Designing a minibinder against N-acetylglutamate synthase

The starting design was a 64-residue minibinder that sat against a largely helical patch of its target, using its first helix and its second and third strands. The target was a GNAT-family N-acetylglutamate synthase from Gammaproteobacteria, or possibly one domain of it. All the structures and binding changes described here were computed, and none was measured.

Target sequence: MNAPRPARMADASEIARLAGELGYPVDAATMVARLEALAADPRQCVCVIDREGALGGWIAVARRLSLEGGERVEITGLVVDSTVRRGGVGRSLAAAAEAWAREQGVGLVLVRSNVQRRASHPFYEGLGYVRNKSQHVYTRHLG

Starting design: SLELYRKNLEKAKKLIKQANKIFAKRGKPLKAGKFKRDKNGRPYVYLVRRDPKTGKKVEIPVYL

Here is the predicted structure of the unmutated complex.
Amino acid sequence: MNAPRPARMADASEIARLAGELGYPVDAATMVARLEALAADPRQCVCVIDREGALGGWIAVARRLSLEGGERVEITGLVVDSTVRRGGVGRSLAAAAEAWAREQGVGLVLVRSNVQRRASHPFYEGLGYVRNKSQHVYTRHLG
Amino acid sequence: SLELYRKNLEKAKKLIKQANKIFAKRGKPLKAGKFKRDKNGRPYVYLVRRDPKTGKKVEIPVYL
């Protein structure tokens, strides 16, 4: 298995393909623009794992500051190609996110895992994450 | 094959068209977009914009 590396603009099509597997359909052109914007933001990082001309997975993290909780790093997305699950890709990407958090001087990493993705609970618990709380996500589209 | 070439060309045209719209909307219009192959024959789209602050060319290769 290859080591995680920073995402590049050239990865946009594969990152978009994997986002679609997670249930978030997005075209490659949109992903190019997103990756460019993320590359310009030092508070965000995207890492990928190469696998035979494709990507085995990606992880996105953001350094967050809140008034009540201070600084933390949030895993904003973690996707592993369904054909390579249980090969340690997810663990390797999570380790890269934690290493990045240490580089940022941040000692807390959190993730908001969708309760509908039952496999996520044992995955994060196996990495030493402790379940803290459950939340609803409310949205409103502004015209 | 000819089928694969035609499929990649259509993917490239679609990507370039959408990228032009998105980048223009963000105030960063693309200067160029071309279908290319790397030295190993792998197809990609080559996008170019100019950084409005520095004037430098920004090259954005994207594999199909």

On the binder's first helix, Ile22 rested on target Ala29 and Thr30, Phe23 lay across target Val32, Ala33 and Glu36, and Arg26 leaned on target Ala33 and hydrogen-bonded to its backbone. From the second strand, Arg42 hydrogen-bonded to the backbone of target Gly53, in a loop, while Arg49 formed a salt bridge with target Glu36.

Along the binder's third strand, Ile60 met target Met9 and Val62 met target Val32. Binder Pro61 and Tyr63 made backbone-to-backbone hydrogen bonds with target Ala10. Tyr63 also packed against that alanine and had a backbone hydrogen bond to target Ser13.

1. The first design combined Ile22His, Arg49Asn and Ile60Met, and it was predicted to impair binding. No reliable complex emerged, so only the old contacts offered clues. Histidine brought polarity to the packing against target Ala29 and Thr30, and neutral asparagine could not replace the salt bridge to target Glu36. The more flexible side chain beside target Met9 may also have mattered.

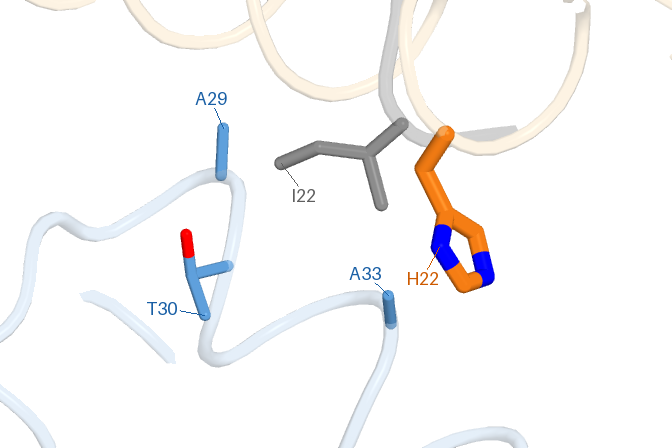
Ile22His laid onto the earlier pose, with the old side chain in gray, the new one in orange, and target Ala29, Thr30 and Ala33 in blue. Dashes in these pictures mark polar contacts in a single prediction; the text counts only contacts that most of the models share.

2. Leu15Val, Phe23Tyr and Arg42Gln, again made on the starting design, were together expected to hurt. The binder could not be placed with confidence. Glutamine may have been too short to reach the backbone of target Gly53, but its effect could not be separated from those of trimming a peripheral leucine and adding a hydroxyl near target Glu36.

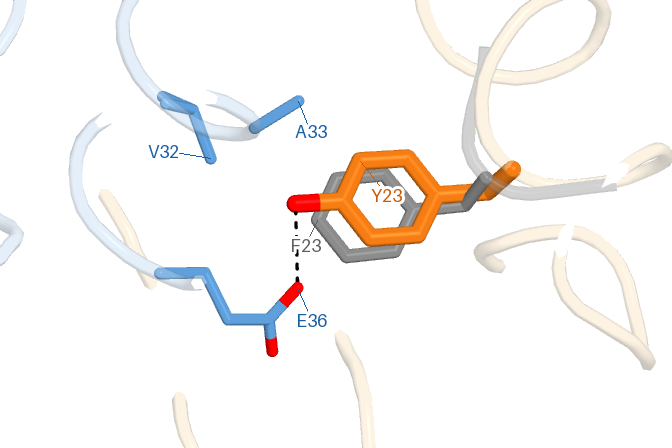
Phe23Tyr beside target Val32, Ala33 and Glu36.

3. A design carrying Ile22Gln, Leu47Ile and Tyr63Val was predicted to impair binding, and its position on the target was uncertain. Binder Leu47 had made no lasting contact. The likelier costs were a polar amide facing target Ala29 and Thr30, and the removal of an aromatic ring by target Ala10.

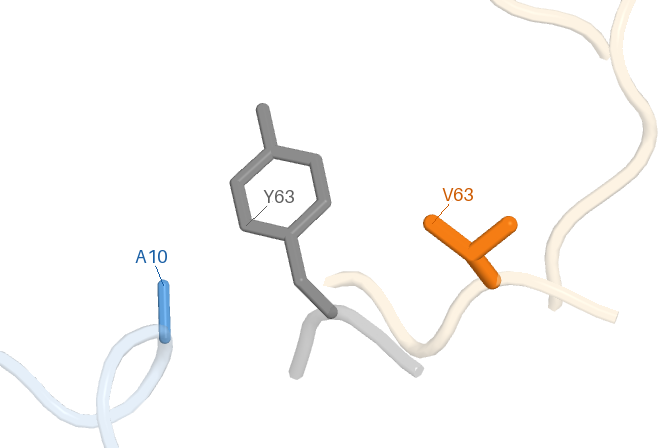
Tyr63Val overlaid on the earlier pose, with target Ala10.

4. On its own, Ile22Val was expected to hurt. The mutation shortened the helix side chain covering target Ala29 and Thr30 by one carbon, and no dependable arrangement was found. The starting interface may have had little packing to spare.

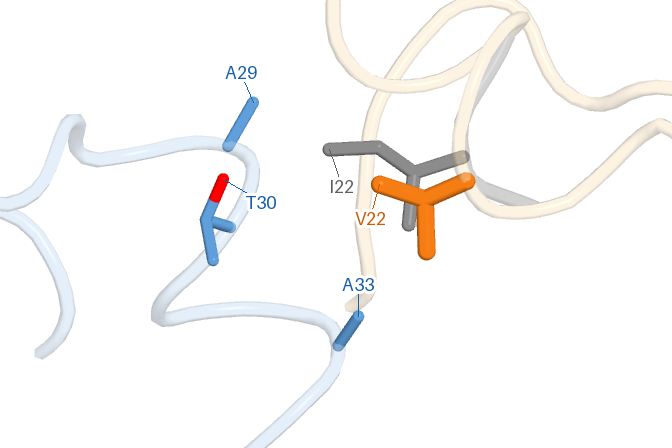
Ile22Val laid onto the earlier pose, near target Ala29, Thr30 and Ala33.

5. Next came Gln18Trp, Lys28Tyr and Arg49Asp, which were predicted to impair binding. The new aromatic residues replaced helix and loop side chains that had only grazed the target. Aspartate put a negative charge where arginine had paired with target Glu36, making repulsion plausible, although there was no trustworthy structure to check.

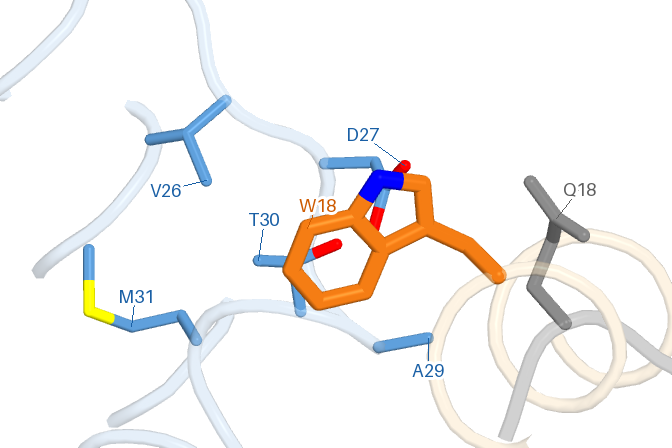
Gln18Trp on the earlier pose, with target Asp27, Ala29 and Thr30 among its neighbors.

6. Ala19Met with Arg42Asn and Pro61Leu was expected to hurt, leaving the starting design as the best so far. The binder found no clear seat. Methionine added length near target Ala29, asparagine shortened the reach toward target Gly53, and losing proline may have loosened the backbone that paired with target Ala10.

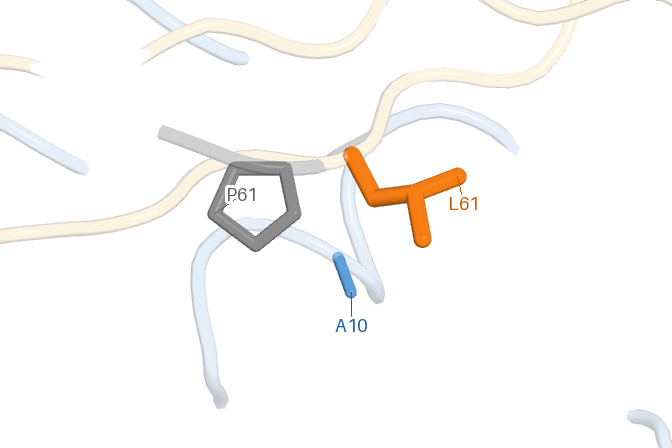
Pro61Leu next to target Ala10.

7. Ala19Ile, Phe23Tyr and Arg26Ile, all on the first helix, were predicted to improve binding greatly. Where alanine had just brushed target Ala29, Ile19 packed against both Ala29 and Val32. Tyr23 kept the ring's contacts with target Val32, Ala33 and Glu36 and added a hydrogen bond to the glutamate. Ile26 gave up arginine's hold on target Ala33. Fuller hydrophobic packing and the new polar contact probably outweighed that loss, though no single mutation could be credited. This became the best design so far, and all three mutations were carried forward.

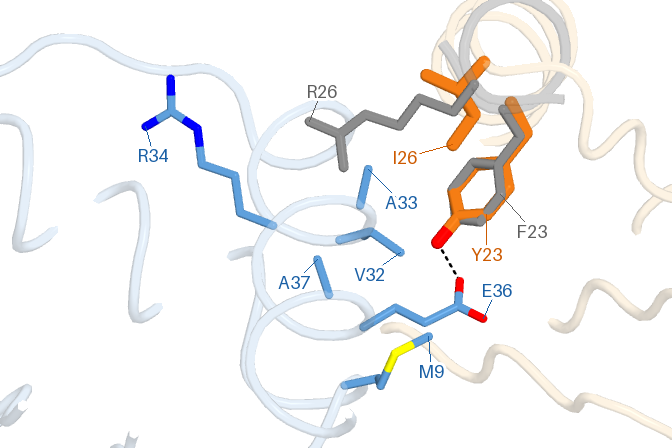
Phe23Tyr and Arg26Ile, with target Met9, Val32, Ala33 and Glu36.

8. On that new background, Lys14Glu, Asn20Thr and Ile22Val were expected to hurt badly. Binder positions 14 and 20 had no stable target contact before or after, while Val22 kept target Ala29 but lost Thr30. The third strand changed too: its backbone pairing with target Ala10 disappeared, Ile60 replaced Val62 against target Val32, and Val58 met target Glu36. The lost pairing may have been the main cost, but how the helix mutations caused it was unclear.

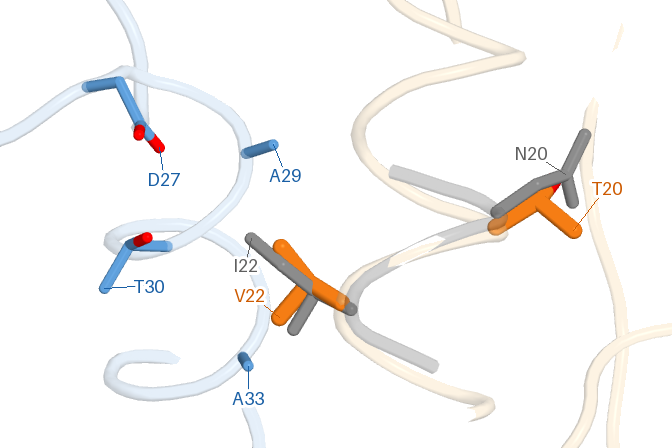
Ile22Val and Asn20Thr, with target Asp27, Ala29, Thr30 and Ala33.

9. The combination of Ile22Tyr, Tyr23Trp and Val62Tyr was predicted to impair binding severely, and it gave no convincing complex. Each mutation enlarged a side chain already lying against the target's helix between Ala29 and Glu36, which suggested crowding. Tryptophan also lacked tyrosine's hydroxyl for bonding to that glutamate.

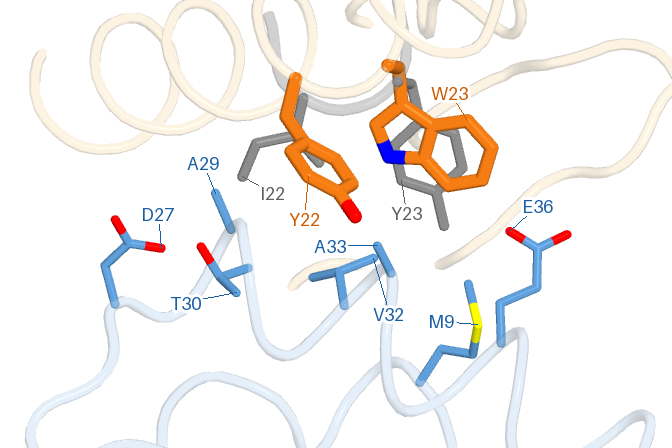
Tyr23Trp and Ile22Tyr overlaid on the earlier pose, facing target Ala29, Thr30, Val32, Ala33 and Glu36.

10. Arg50Lys left predicted binding essentially unchanged. Neither side chain engaged the target consistently from this second-strand position, and the positive charge was preserved. The mutation was not kept.

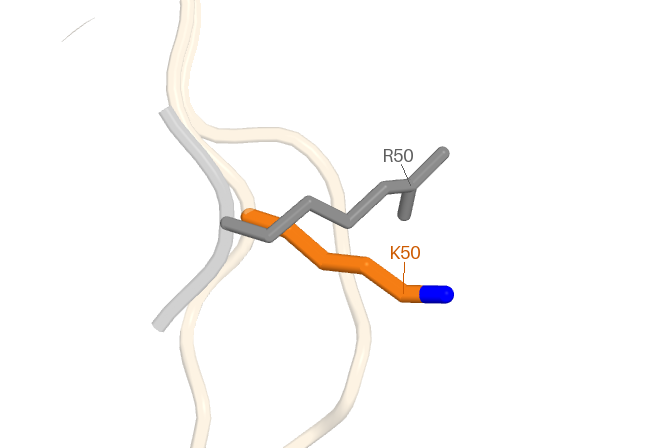
Arg50Lys, with no target residue close enough to be drawn.

11. Ile22Val alone, now made on design 7, was predicted to improve binding. Valine still covered target Ala29 and Thr30, while binder Leu15 lost its packing against target Ala29 and binder Tyr23 lost its packing against target Val32. These contacts did not explain the gain. The same mutation had been unfavorable in the starting design, and in design 8 alongside other changes, so its value apparently depended on the surrounding helix. Val22 was carried forward in the new best design so far.

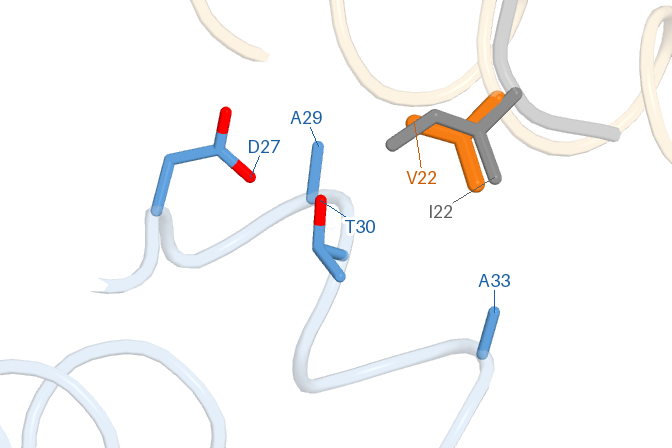
Ile22Val beside target Asp27, Ala29, Thr30 and Ala33.

12. In the third strand, Tyr63Leu was expected to hurt considerably. Leucine retained neither the packing and backbone pairing with target Ala10 nor the hydrogen bond to target Ser13. Binder Arg42 also let go of target Gly53, and Val22 of target Thr30. New packing by binder Tyr23, Val58 and Pro61, against target Val32, Glu36 and Ala10 respectively, did not compensate. Since a side-chain change removed backbone bonds, the tyrosine had probably helped hold the strand in position.

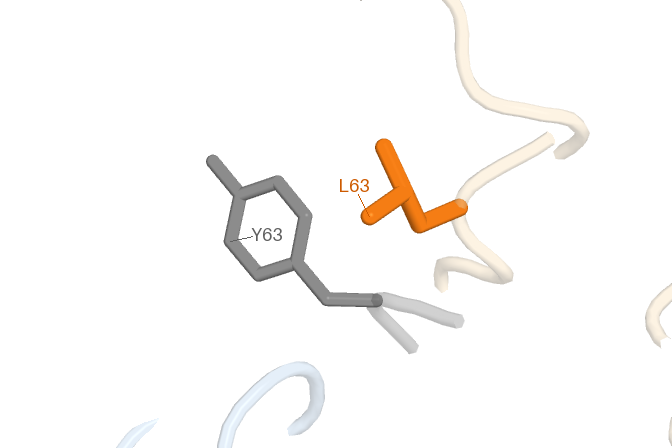
Tyr63Leu with the old binder laid onto the new pose, and no target residue near enough to show.

13. Val62Phe was predicted to impair binding sharply, with no credible placement of the binder. Valine had fitted against target Val32 from between the strand residues that paired with target Ala10. Phenylalanine was also hydrophobic, so size and shape were the likely trouble: a ring there could have pushed the strand away.

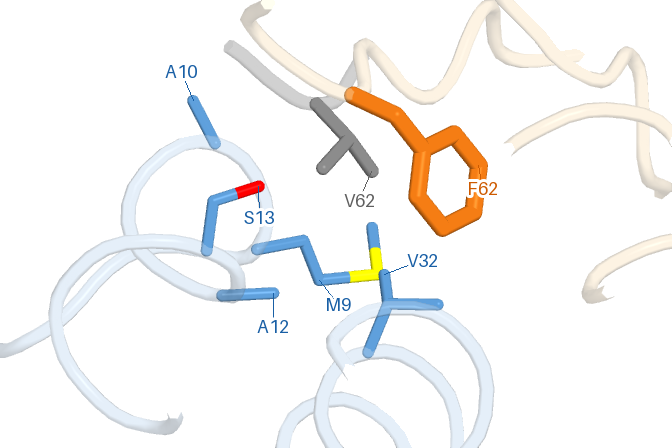
Val62Phe on the earlier pose, among target Met9, Ala10, Ala12, Ser13 and Val32.

14. The second-strand mutation Arg42Tyr was expected to hurt a great deal, and it left the binding geometry unresolved. Arginine had both rested against target Gly53 and hydrogen-bonded to its backbone. A long, flexible donor probably suited that loop better than a rigid ring, a reading consistent with the designs containing the shorter glutamine and asparagine.

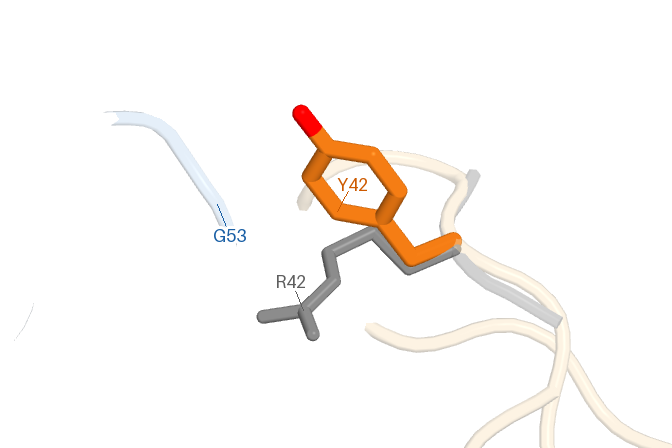
Arg42Tyr superimposed on the earlier pose, by target Gly53.

15. Ile19Leu, Val22Ile and Tyr23Phe together were predicted to impair binding markedly. Although each was chemically conservative, no reliable complex remained. They altered the branching against target Ala29 and Val32, reversed the gain of design 11, and removed the hydroxyl facing target Glu36. Their separate costs in this combination were unknown.

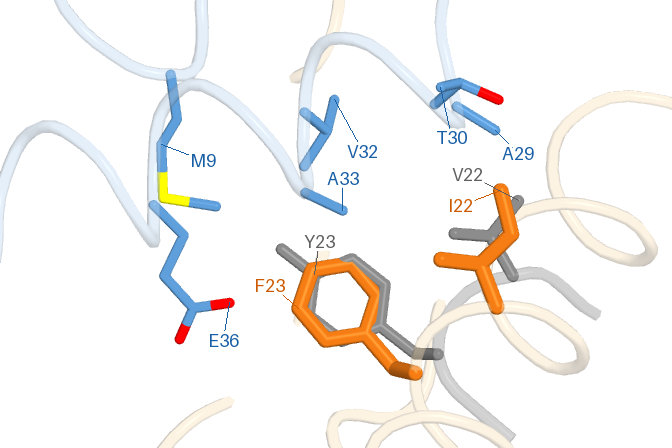
Tyr23Phe and Val22Ile, with target Ala29, Thr30, Val32, Ala33 and Glu36.

16. Introducing Leu15Phe, Val58Ile and Glu59Tyr was expected to hurt substantially. Phe15 packed against target Ala28 and Ala29, which leucine had only skimmed, and binder Tyr23 regained target Val32. On the third strand, positions 58 and 59 lost their faint contacts with target Glu36 and Met9. Such modest losses did not account for so large a setback, and the added packing did not prevent it.

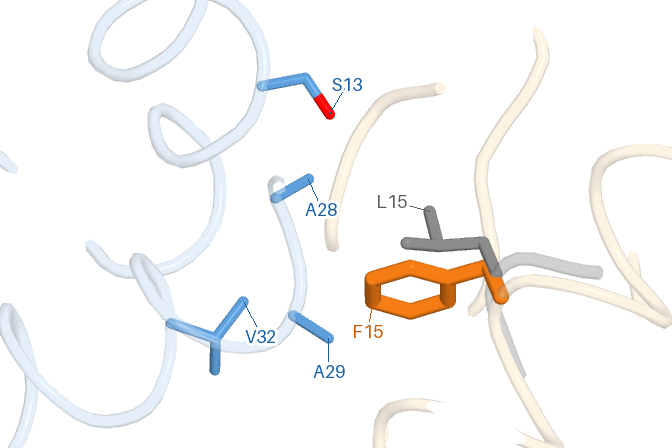
Leu15Phe near target Ser13, Ala28, Ala29 and Val32.

17. Gln18Tyr, Ile19Phe and Val22Gln were predicted to impair binding heavily. All three helix positions had lain by target Ala29, and the mutated binder could not be positioned with any certainty. The rings may have been too bulky for that close approach, while glutamine made a small hydrophobic contact polar.

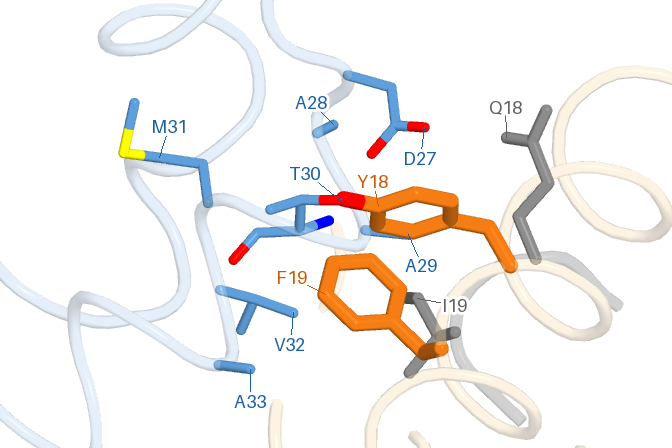
Ile19Phe and Gln18Tyr laid onto the earlier pose, along target residues Asp27 through Ala33.

18. A design with Arg49Lys, Glu59Leu and Val62Ala was expected to hurt binding severely, and its orientation was in doubt. Lysine kept the charge but perhaps not the geometry for pairing with target Glu36, and alanine may have left a gap against target Val32. Binder Glu59 had scarcely reached target Met9, making it a less obvious cause.

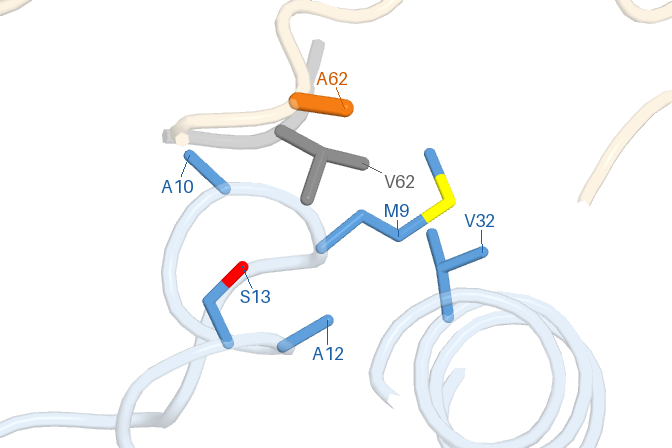
Val62Ala overlaid on the earlier pose, with target Met9, Ala10, Ala12, Ser13 and Val32.

19. Tyr23Phe, Arg37Lys and Arg49Tyr were predicted to impair binding greatly, with no well-defined complex. Binder Arg37, on the first strand, had no regular partner on the target. The other mutations removed both the hydroxyl and the positive charge that had engaged target Glu36, which was the most plausible explanation.

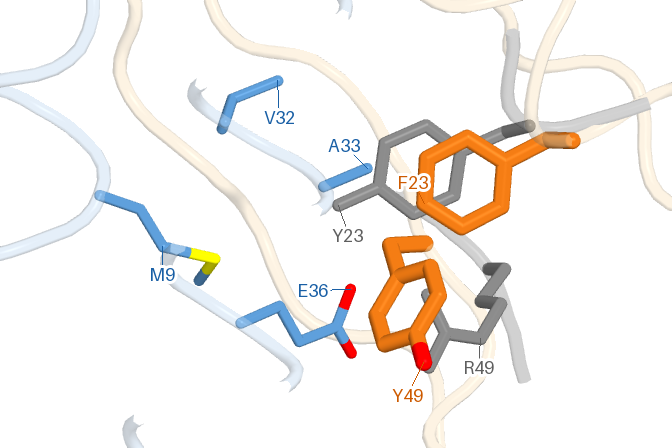
Tyr23Phe and Arg49Tyr on the earlier pose, beside target Met9, Val32, Ala33 and Glu36.

The best design overall was design 11, which carried Ala19Ile, Ile22Val, Phe23Tyr and Arg26Ile. It was predicted to bind far better than the starting design, and its interface was modeled with confidence.

Final design: SLELYRKNLEKAKKLIKQINKVYAKIGKPLKAGKFKRDKNGRPYVYLVRRDPKTGKKVEIPVYL

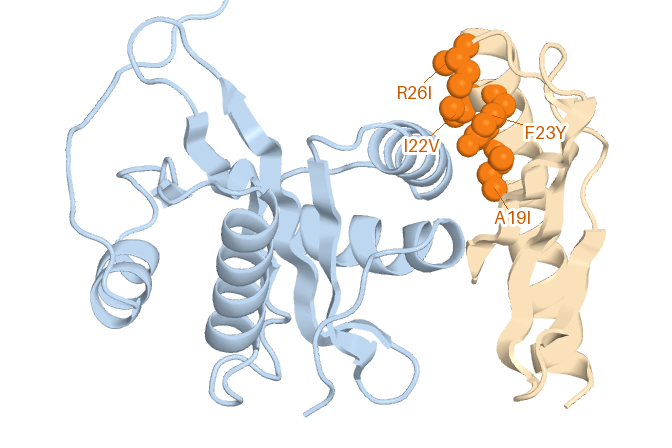
The whole final complex, with the target in pale blue, the binder in pale orange, and side chains that differ from the start as orange spheres.

So what did this target want from a binder? Against its small, mostly nonpolar surface at Ala29, Thr30 and Val32, the predictions favored compact, branched side chains: isoleucine at binder position 19 and valine at 22, the latter only once the neighboring helix positions had changed. At target Glu36, they favored a hydrogen-bonding tyrosine at binder position 23 together with arginine at 49. Ile19 and Tyr23 arrived along with Ile26, which made no lasting contact, so their individual contributions remained uncertain.

The clearest evidence, from single mutations, favored keeping binder Arg42 to reach the backbone of target Gly53, Val62 to fit against target Val32, and Tyr63 to lie by target Ala10 and Ser13. The best design also retained Ile60 against target Met9 and the backbone pairing of Pro61 and Tyr63 with target Ala10. The predictions went against designs that put aromatic bulk at binder positions 19, 22 or 62, made position 22 polar, took away the partners of target Glu36, or disturbed the third strand's backbone hydrogen bonds.